Interface mutations in a minibinder against a MOSC domain-containing protein

The target was a MOSC domain-containing protein from Micrococcales.

Target sequence: MTMTVQALHTFPERGQDGREHERAEVTAEGLVGDRPKRAAVSVVGHDAPATRANLVLDVPTAQVESLAGRLVRVGGVLLAVEATGNACPGLYAAVGEPGTLAVGDAVEVVEEEA

Starting binder sequence: SERERLLREFEELVEKVGEYSPKMKKLAERILKNMKNLGDFIFSLQILIRVFQARYERLKAKAAQ

All structures and binding effects described here were predicted by computation, not measured in the laboratory.

The first step, S44M/V51I in the binder's third helix, gave a large predicted loss against the starting design, which remained the reference. Met44 kept the serine's contact with target Ala94 and also reached Ala39. Ile51 retained the valine's contacts with target Gly69 and Ala80 but exchanged Arg70 and Leu71 for Val81 and Glu82. Between the two sites, binder Ile47 lost target Ala80, Ala93 and Ala94. The larger side chains may have unseated the helix, although neither mutation was tested alone.

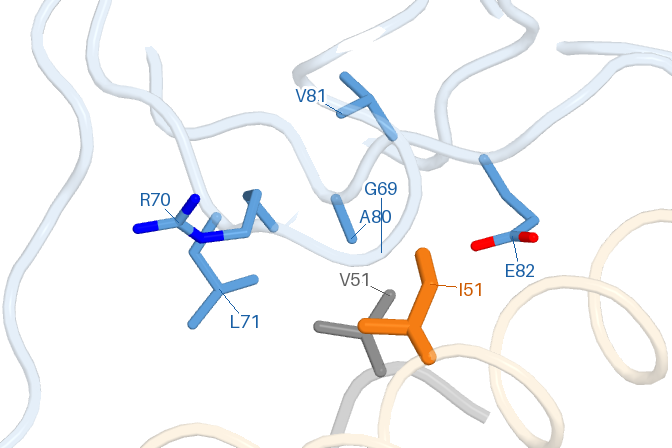
V51I beside target Arg70, Leu71, Val81 and Glu82, with the old side chain in gray, the new one in orange and target residues in blue. In every panel, a dashed line is a polar contact in that particular model; the description keeps to bonds found in a majority of the models.

S44E left predicted affinity about the same and was not kept. Glutamate lay against target Ala94 as serine had, while binder Leu48 lost its contact with that alanine. Position 44 thus accommodated a longer, charged side chain but offered it no new partner.

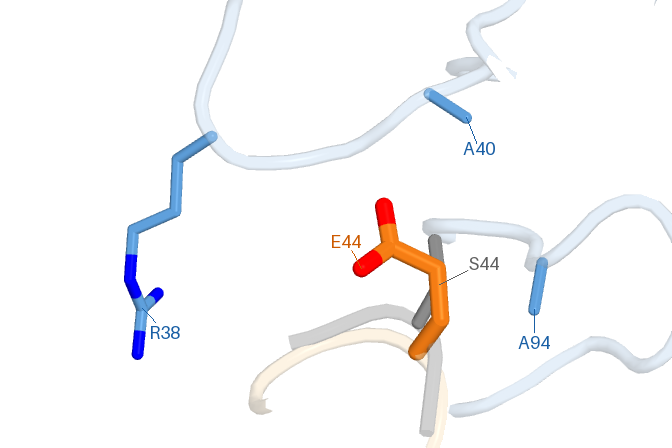
S44E with target Arg38, Ala40 and Ala94.

One helical turn further on, I47M had a neutral predicted effect, and the reference stood. Isoleucine had rested on target strand residues Ala80, Glu82, Tyr92, Ala93 and Ala94. Methionine kept all but Ala80, and binder Ser44 drew away from target Ala94. A flexible hydrophobic side chain apparently covered this patch about as well as a branched one.

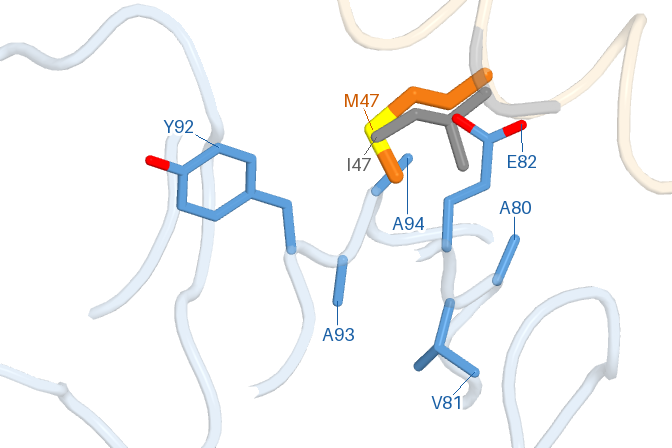
I47M against target Ala80, Glu82, Tyr92, Ala93 and Ala94.

F43G, near the beginning of the third helix, came out level in the prediction and was set aside. The phenyl ring had covered target Arg38, Ala39 and Tyr92, whereas glycine only grazed Arg38. The ring therefore seemed to contribute less than its contacts suggested.

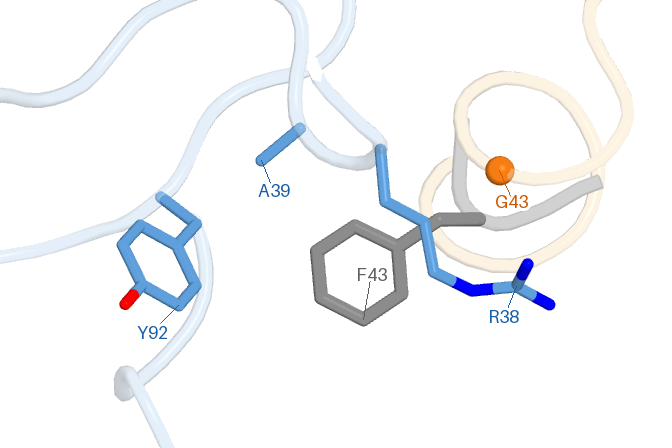
F43G beside target Arg38, Ala39 and Tyr92.

In the second helix, M35L made no appreciable difference to predicted affinity and was not retained. Methionine had only brushed target Val95, and leucine found no lasting partner, although binder Leu48 gained target Ala80. This was consistent with a conservative exchange at the margin of the interface.

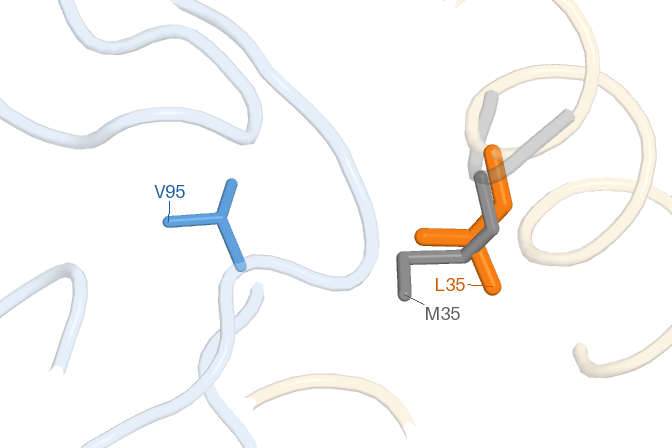
M35L near target Val95.

The predicted effect of I31W, also in the second helix, was negative, so isoleucine stayed. It had contacted target Leu78 and Gly96. Tryptophan kept these, spread to Leu71, Leu79, Ala80 and Val95, and hydrogen-bonded to the Val95 backbone, while binder Ser44 lost target Ala94. These richer contacts did not explain the loss, though fitting the bulky indole may have carried a cost.

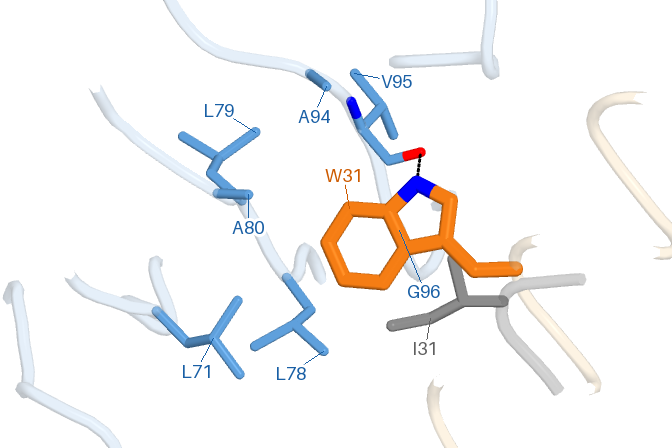
I31W among target Leu71, Leu78, Ala80, Val95 and Gly96.

L27R/V51F, which altered the second and third helices together, came out behind in the prediction and was discarded. Leu27 had made a hydrophobic contact with target Leu78, whereas arginine only skimmed Leu71, Val110 and Glu111. Phe51 kept target Gly69, Arg70 and Leu71 but lost Ala80. Binder Phe52 also left target Leu71, and binder Arg55 lost its hydrogen bonds to the target backbone at Val110 and Glu111. Both mutations removed nonpolar packing, and this step could not separate their effects.

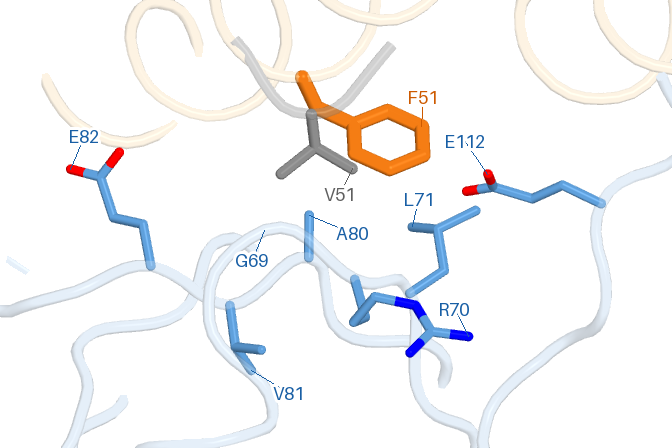
V51F, from the L27R/V51F pair, with target Gly69, Arg70, Leu71 and Ala80.

With V51Q, predicted affinity was essentially unchanged, as was the reference. Glutamine preserved the valine's contacts with target Gly69, Arg70, Leu71 and Ala80, and its amide suited the nearby strands, forming hydrogen bonds to the backbone of Arg70, Leu71 and Val81. Any benefit may have been offset elsewhere, since binder Ile47 lost target Tyr92 and Ala93, and binder Arg55 lost its bond to target Val110.

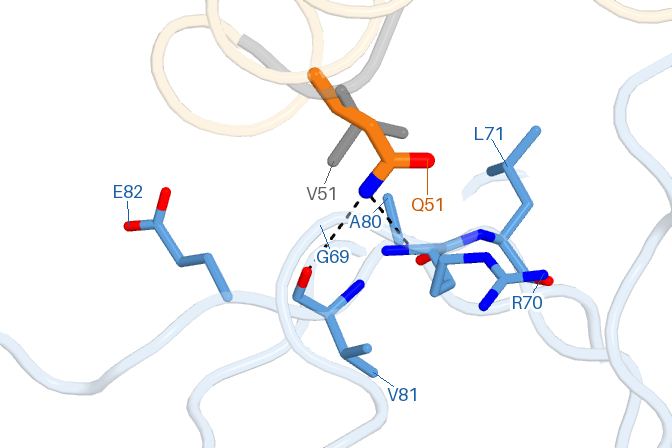
V51Q with target Gly69, Arg70, Leu71, Ala80 and Val81.

V51F on its own produced a predicted loss and was dropped. Of the valine's target partners, the ring retained only Leu71. Binder Leu27 separated from target Leu78, binder Phe52 from target Leu71, and binder Arg55 from the target backbone at Val110. This mutation could therefore have accounted for the earlier paired loss. A site that accepted valine and flexible glutamine appeared too confined for a rigid ring.

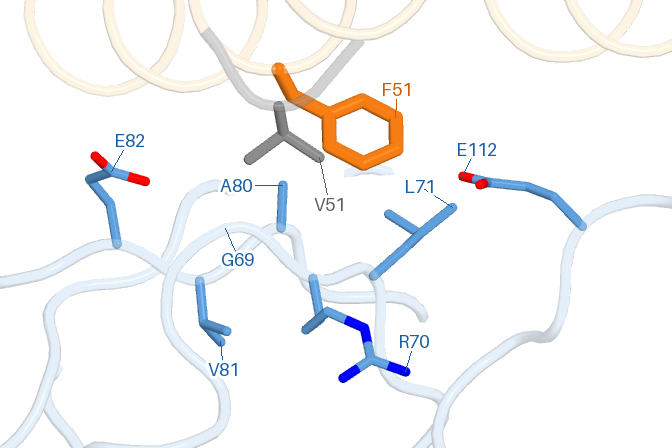
V51F alone, with target Gly69, Arg70, Leu71 and Ala80.

R55E, a charge reversal in the third helix, increased predicted affinity and became the reference. Arginine had hydrogen-bonded to the target backbone at Val110 and Glu111 and lain against Glu112, whereas glutamate made only glancing contact with target Arg70. The target's acidic tail found other partners, as binder Ser21 hydrogen-bonded to Glu112 and binder Lys23 to the Glu111 backbone. Binder Leu48 gained target Ala80, while binder Ser44 and Ile47 gave up some packing. The gain may have reflected this rearrangement or a better charge match near target Arg70.

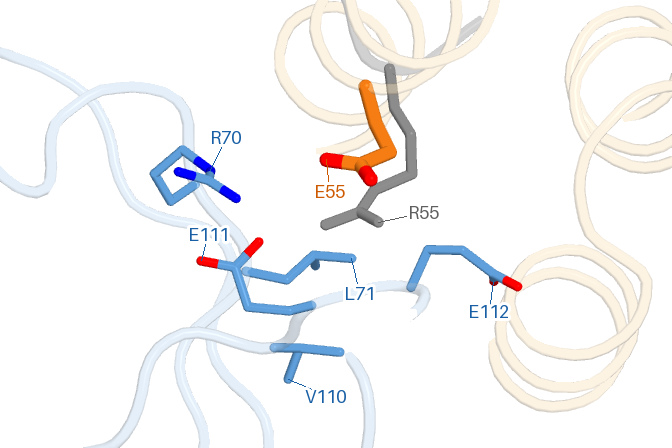
R55E with target Arg70, Val110, Glu111 and Glu112.

G39P/F41S, in the loop between the second and third helices, had a positive predicted effect and was carried forward with R55E. Neither glycine nor proline at position 39 held a stable target contact, and Ser41 gave up the phenylalanine's contact with target Glu29. Elsewhere, binder Met24 gained target Leu71 and Glu112, binder Lys23 traded its bond to target Glu111 for contact with Glu112, and binder Ile31 lost target Leu78. Proline may have stiffened the loop, and serine may have suited an exposed position, but neither could be credited separately.

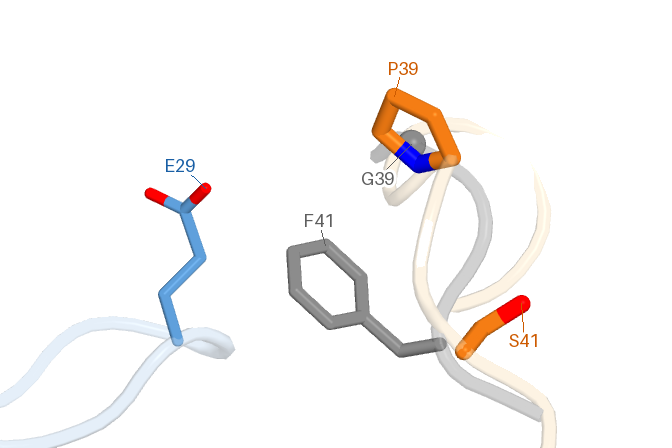
G39P/F41S near target Glu29.

In the same loop, D40Y came out ahead in the prediction and joined the reference. Aspartate had lacked a consistent partner. Tyrosine settled against target Ala28 and Val95 and hydrogen-bonded to the backbone of Val95 and Gly96. Binder Pro39 replaced binder Leu38 against target Glu29, and binder Met24 lost target Leu71. Tyrosine probably suited this site because it could both cover nonpolar surface and satisfy exposed backbone groups.

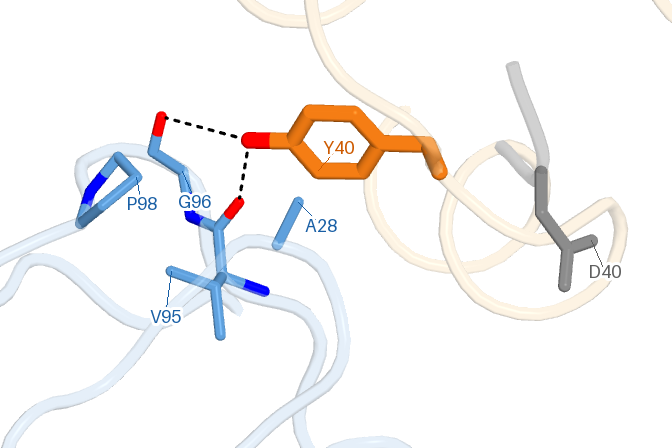
D40Y with target Ala28, Val95, Gly96 and Pro98, the old binder laid onto the new pose.

F52L, in the third helix, brought neither a predicted gain nor a loss and was not adopted. The phenyl ring had touched target Leu71, while leucine made no persistent contact. Binder Ile31 gained target Leu71 and Leu78, and binder Leu27 reached target Val110, perhaps compensating for the missing ring. Binder Tyr40 and Arg58 lost their backbone bonds to target Gly96 and Gly69, respectively.

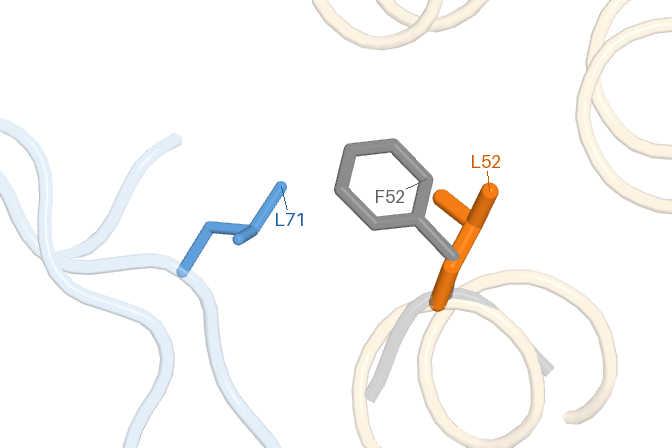
F52L beside target Leu71.

For F43D/L48W, in the same helix, predicted affinity decreased, and the pair was rejected. Asp43 kept target Arg38 but lost Ala39 and Tyr92. Leu48 had contacted target Ala94, whereas tryptophan also extended over Leu71, Leu78, Leu79, Ala80, Val95 and Gly96 and bonded to the backbone of Ala94 and Val95. Trp31 had occupied much the same surface, also with a predicted loss, which suggested that bulk was unwelcome there. A penalty from the new charge at position 43 could not be excluded.

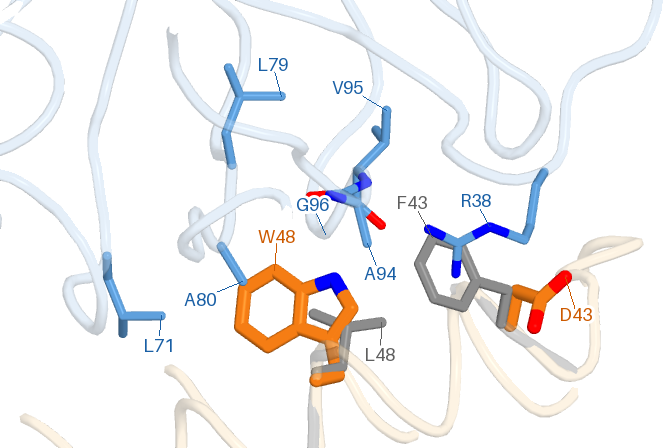
F43D/L48W with target Arg38, Leu71, Ala80, Ala94 and Val95.

P39L/R58Q, in the loop and the third helix, was level with the reference in the prediction and was not kept. Leucine met target Glu29 as proline had. Arg58 had hydrogen-bonded to the target backbone at Gly69 and lain against the like-charged target Arg70, and glutamine did neither. Relief of repulsion may have balanced the lost contacts, though the two mutations were not separated.

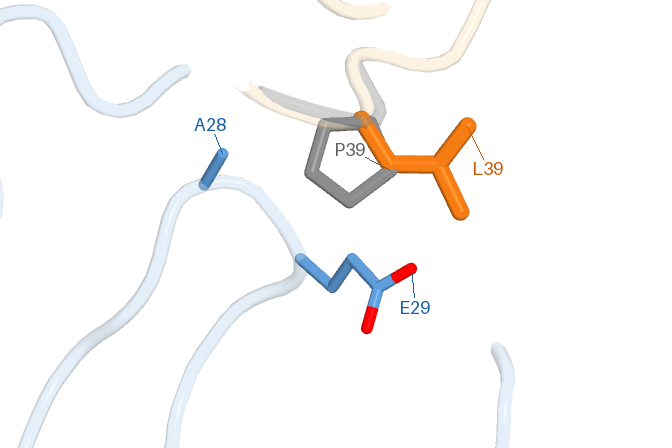
P39L near target Ala28 and Glu29.

The predicted effect of I47V was neutral, and isoleucine was retained. The shorter side chain kept target Glu82 and Ala94 but no longer reached Ala80, and binder Phe43 lost target Tyr92. Meanwhile, binder Ile31 regained target Leu78, and binder Glu55 bonded to the target backbone at Leu71. As with methionine, the exact shape of this hydrophobic residue seemed to matter little.

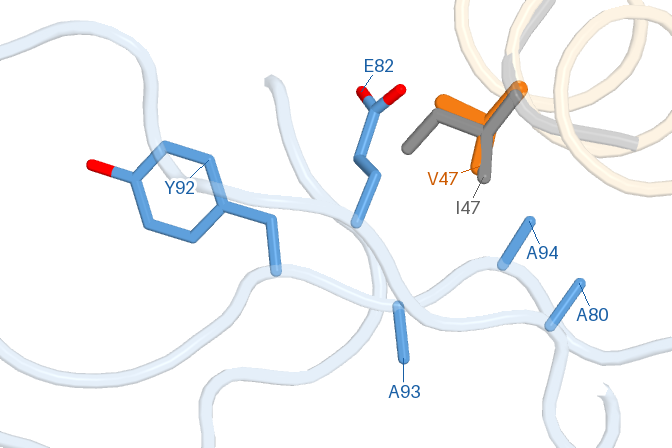
I47V against target Ala80, Glu82 and Ala94.

F52H left predicted affinity much as it was and did not replace the reference. The smaller, more polar ring maintained the contact with target Leu71. Binder Tyr40 and Arg58 lost the same backbone bonds as with F52L, while binder Met24, Ile31 and Glu55 gained contacts. Together, the two variants suggested that position 52 did not require phenylalanine.

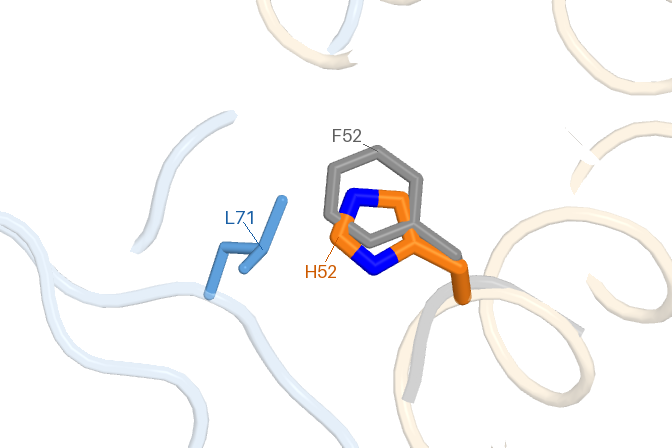
F52H beside target Leu71.

F43G, repeated on the current reference, again made no real difference in the prediction and was left out. Glycine gave up the ring's contacts with target Arg38, Ala39 and Tyr92, and nothing was gained elsewhere. This strengthened the inference that the ring was dispensable.

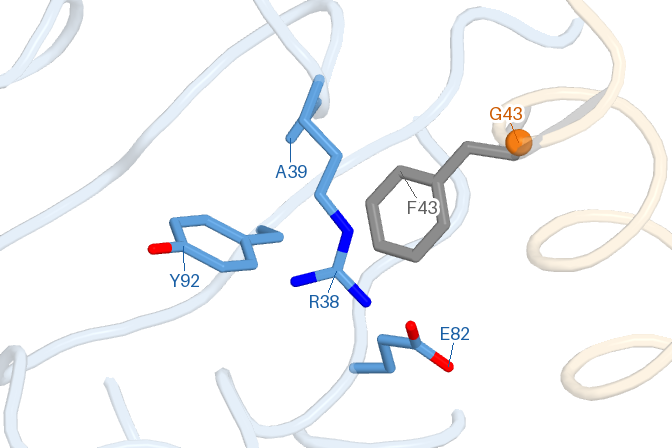
F43G with target Arg38, Ala39, Glu82 and Tyr92.

K23E, a charge reversal in the second helix, had a neutral predicted effect, so lysine remained. Both side chains made only marginal contact with target Glu112, probably too little for either attraction or repulsion to matter.

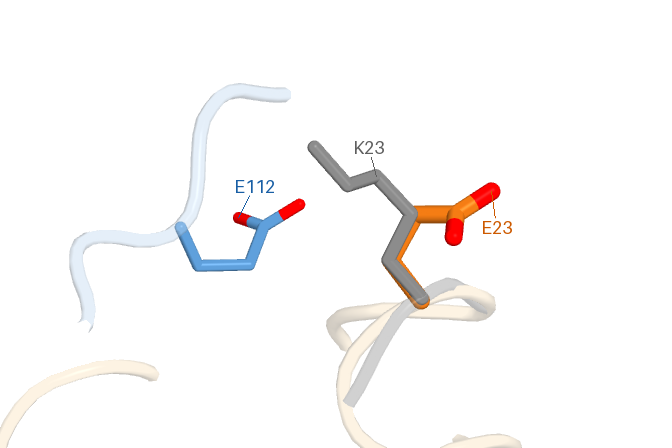
K23E near target Glu112.

The best design overall was G39P/D40Y/F41S/R55E, which came out far ahead of the starting design in the prediction and had a confidently modelled interface.

Final binder sequence: SERERLLREFEELVEKVGEYSPKMKKLAERILKNMKNLPYSIFSLQILIRVFQAEYERLKAKAAQ

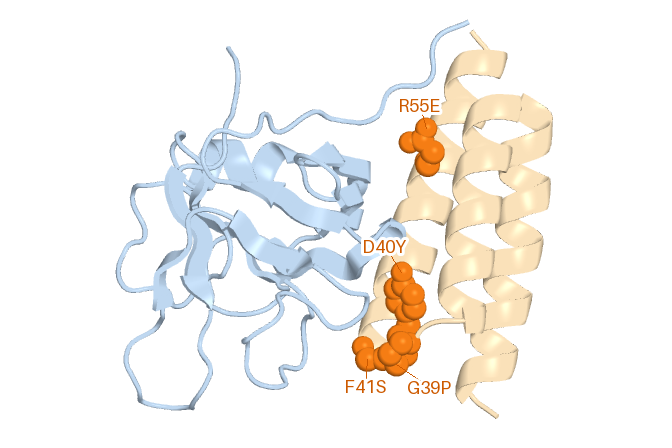
The whole final complex, with the target in pale blue, the binder in pale orange and the side chains of G39P/D40Y/F41S/R55E as orange spheres.

Taken together, the predictions favored a binder that covered the target's strands with moderately sized hydrophobic side chains. In the best design, binder Leu27 and Ile31 lay against target Leu78 and Gly96, while binder Ile47, Leu48 and Val51 covered the surface around target Leu71, Ala80 and Ala94. Salt bridges joined binder Arg30 to target Glu97 and binder Arg50 to target Glu82, and binder Asn34 bonded to the target backbone at Gly96, although these polar positions were never varied. The clearest preferences were for tyrosine over aspartate at position 40, where it combined packing with backbone hydrogen bonds, and for glutamate over arginine at position 55, near target Arg70. Binder Pro39 and Ser41 were favored as a pair.

The predictions tolerated glycine at binder position 43, methionine or valine at 47, glutamine at 51, and leucine or histidine at 52. They disfavored tryptophan at 31 and phenylalanine at 51, as well as L27R/V51F, F43D/L48W and, most strongly, S44M/V51I. Added aromatic bulk over the target's strands was thus best avoided, even where it brought more contacts, whereas an aromatic side chain able to hydrogen-bond was favored in the binder loop beside target Ala28 and Val95.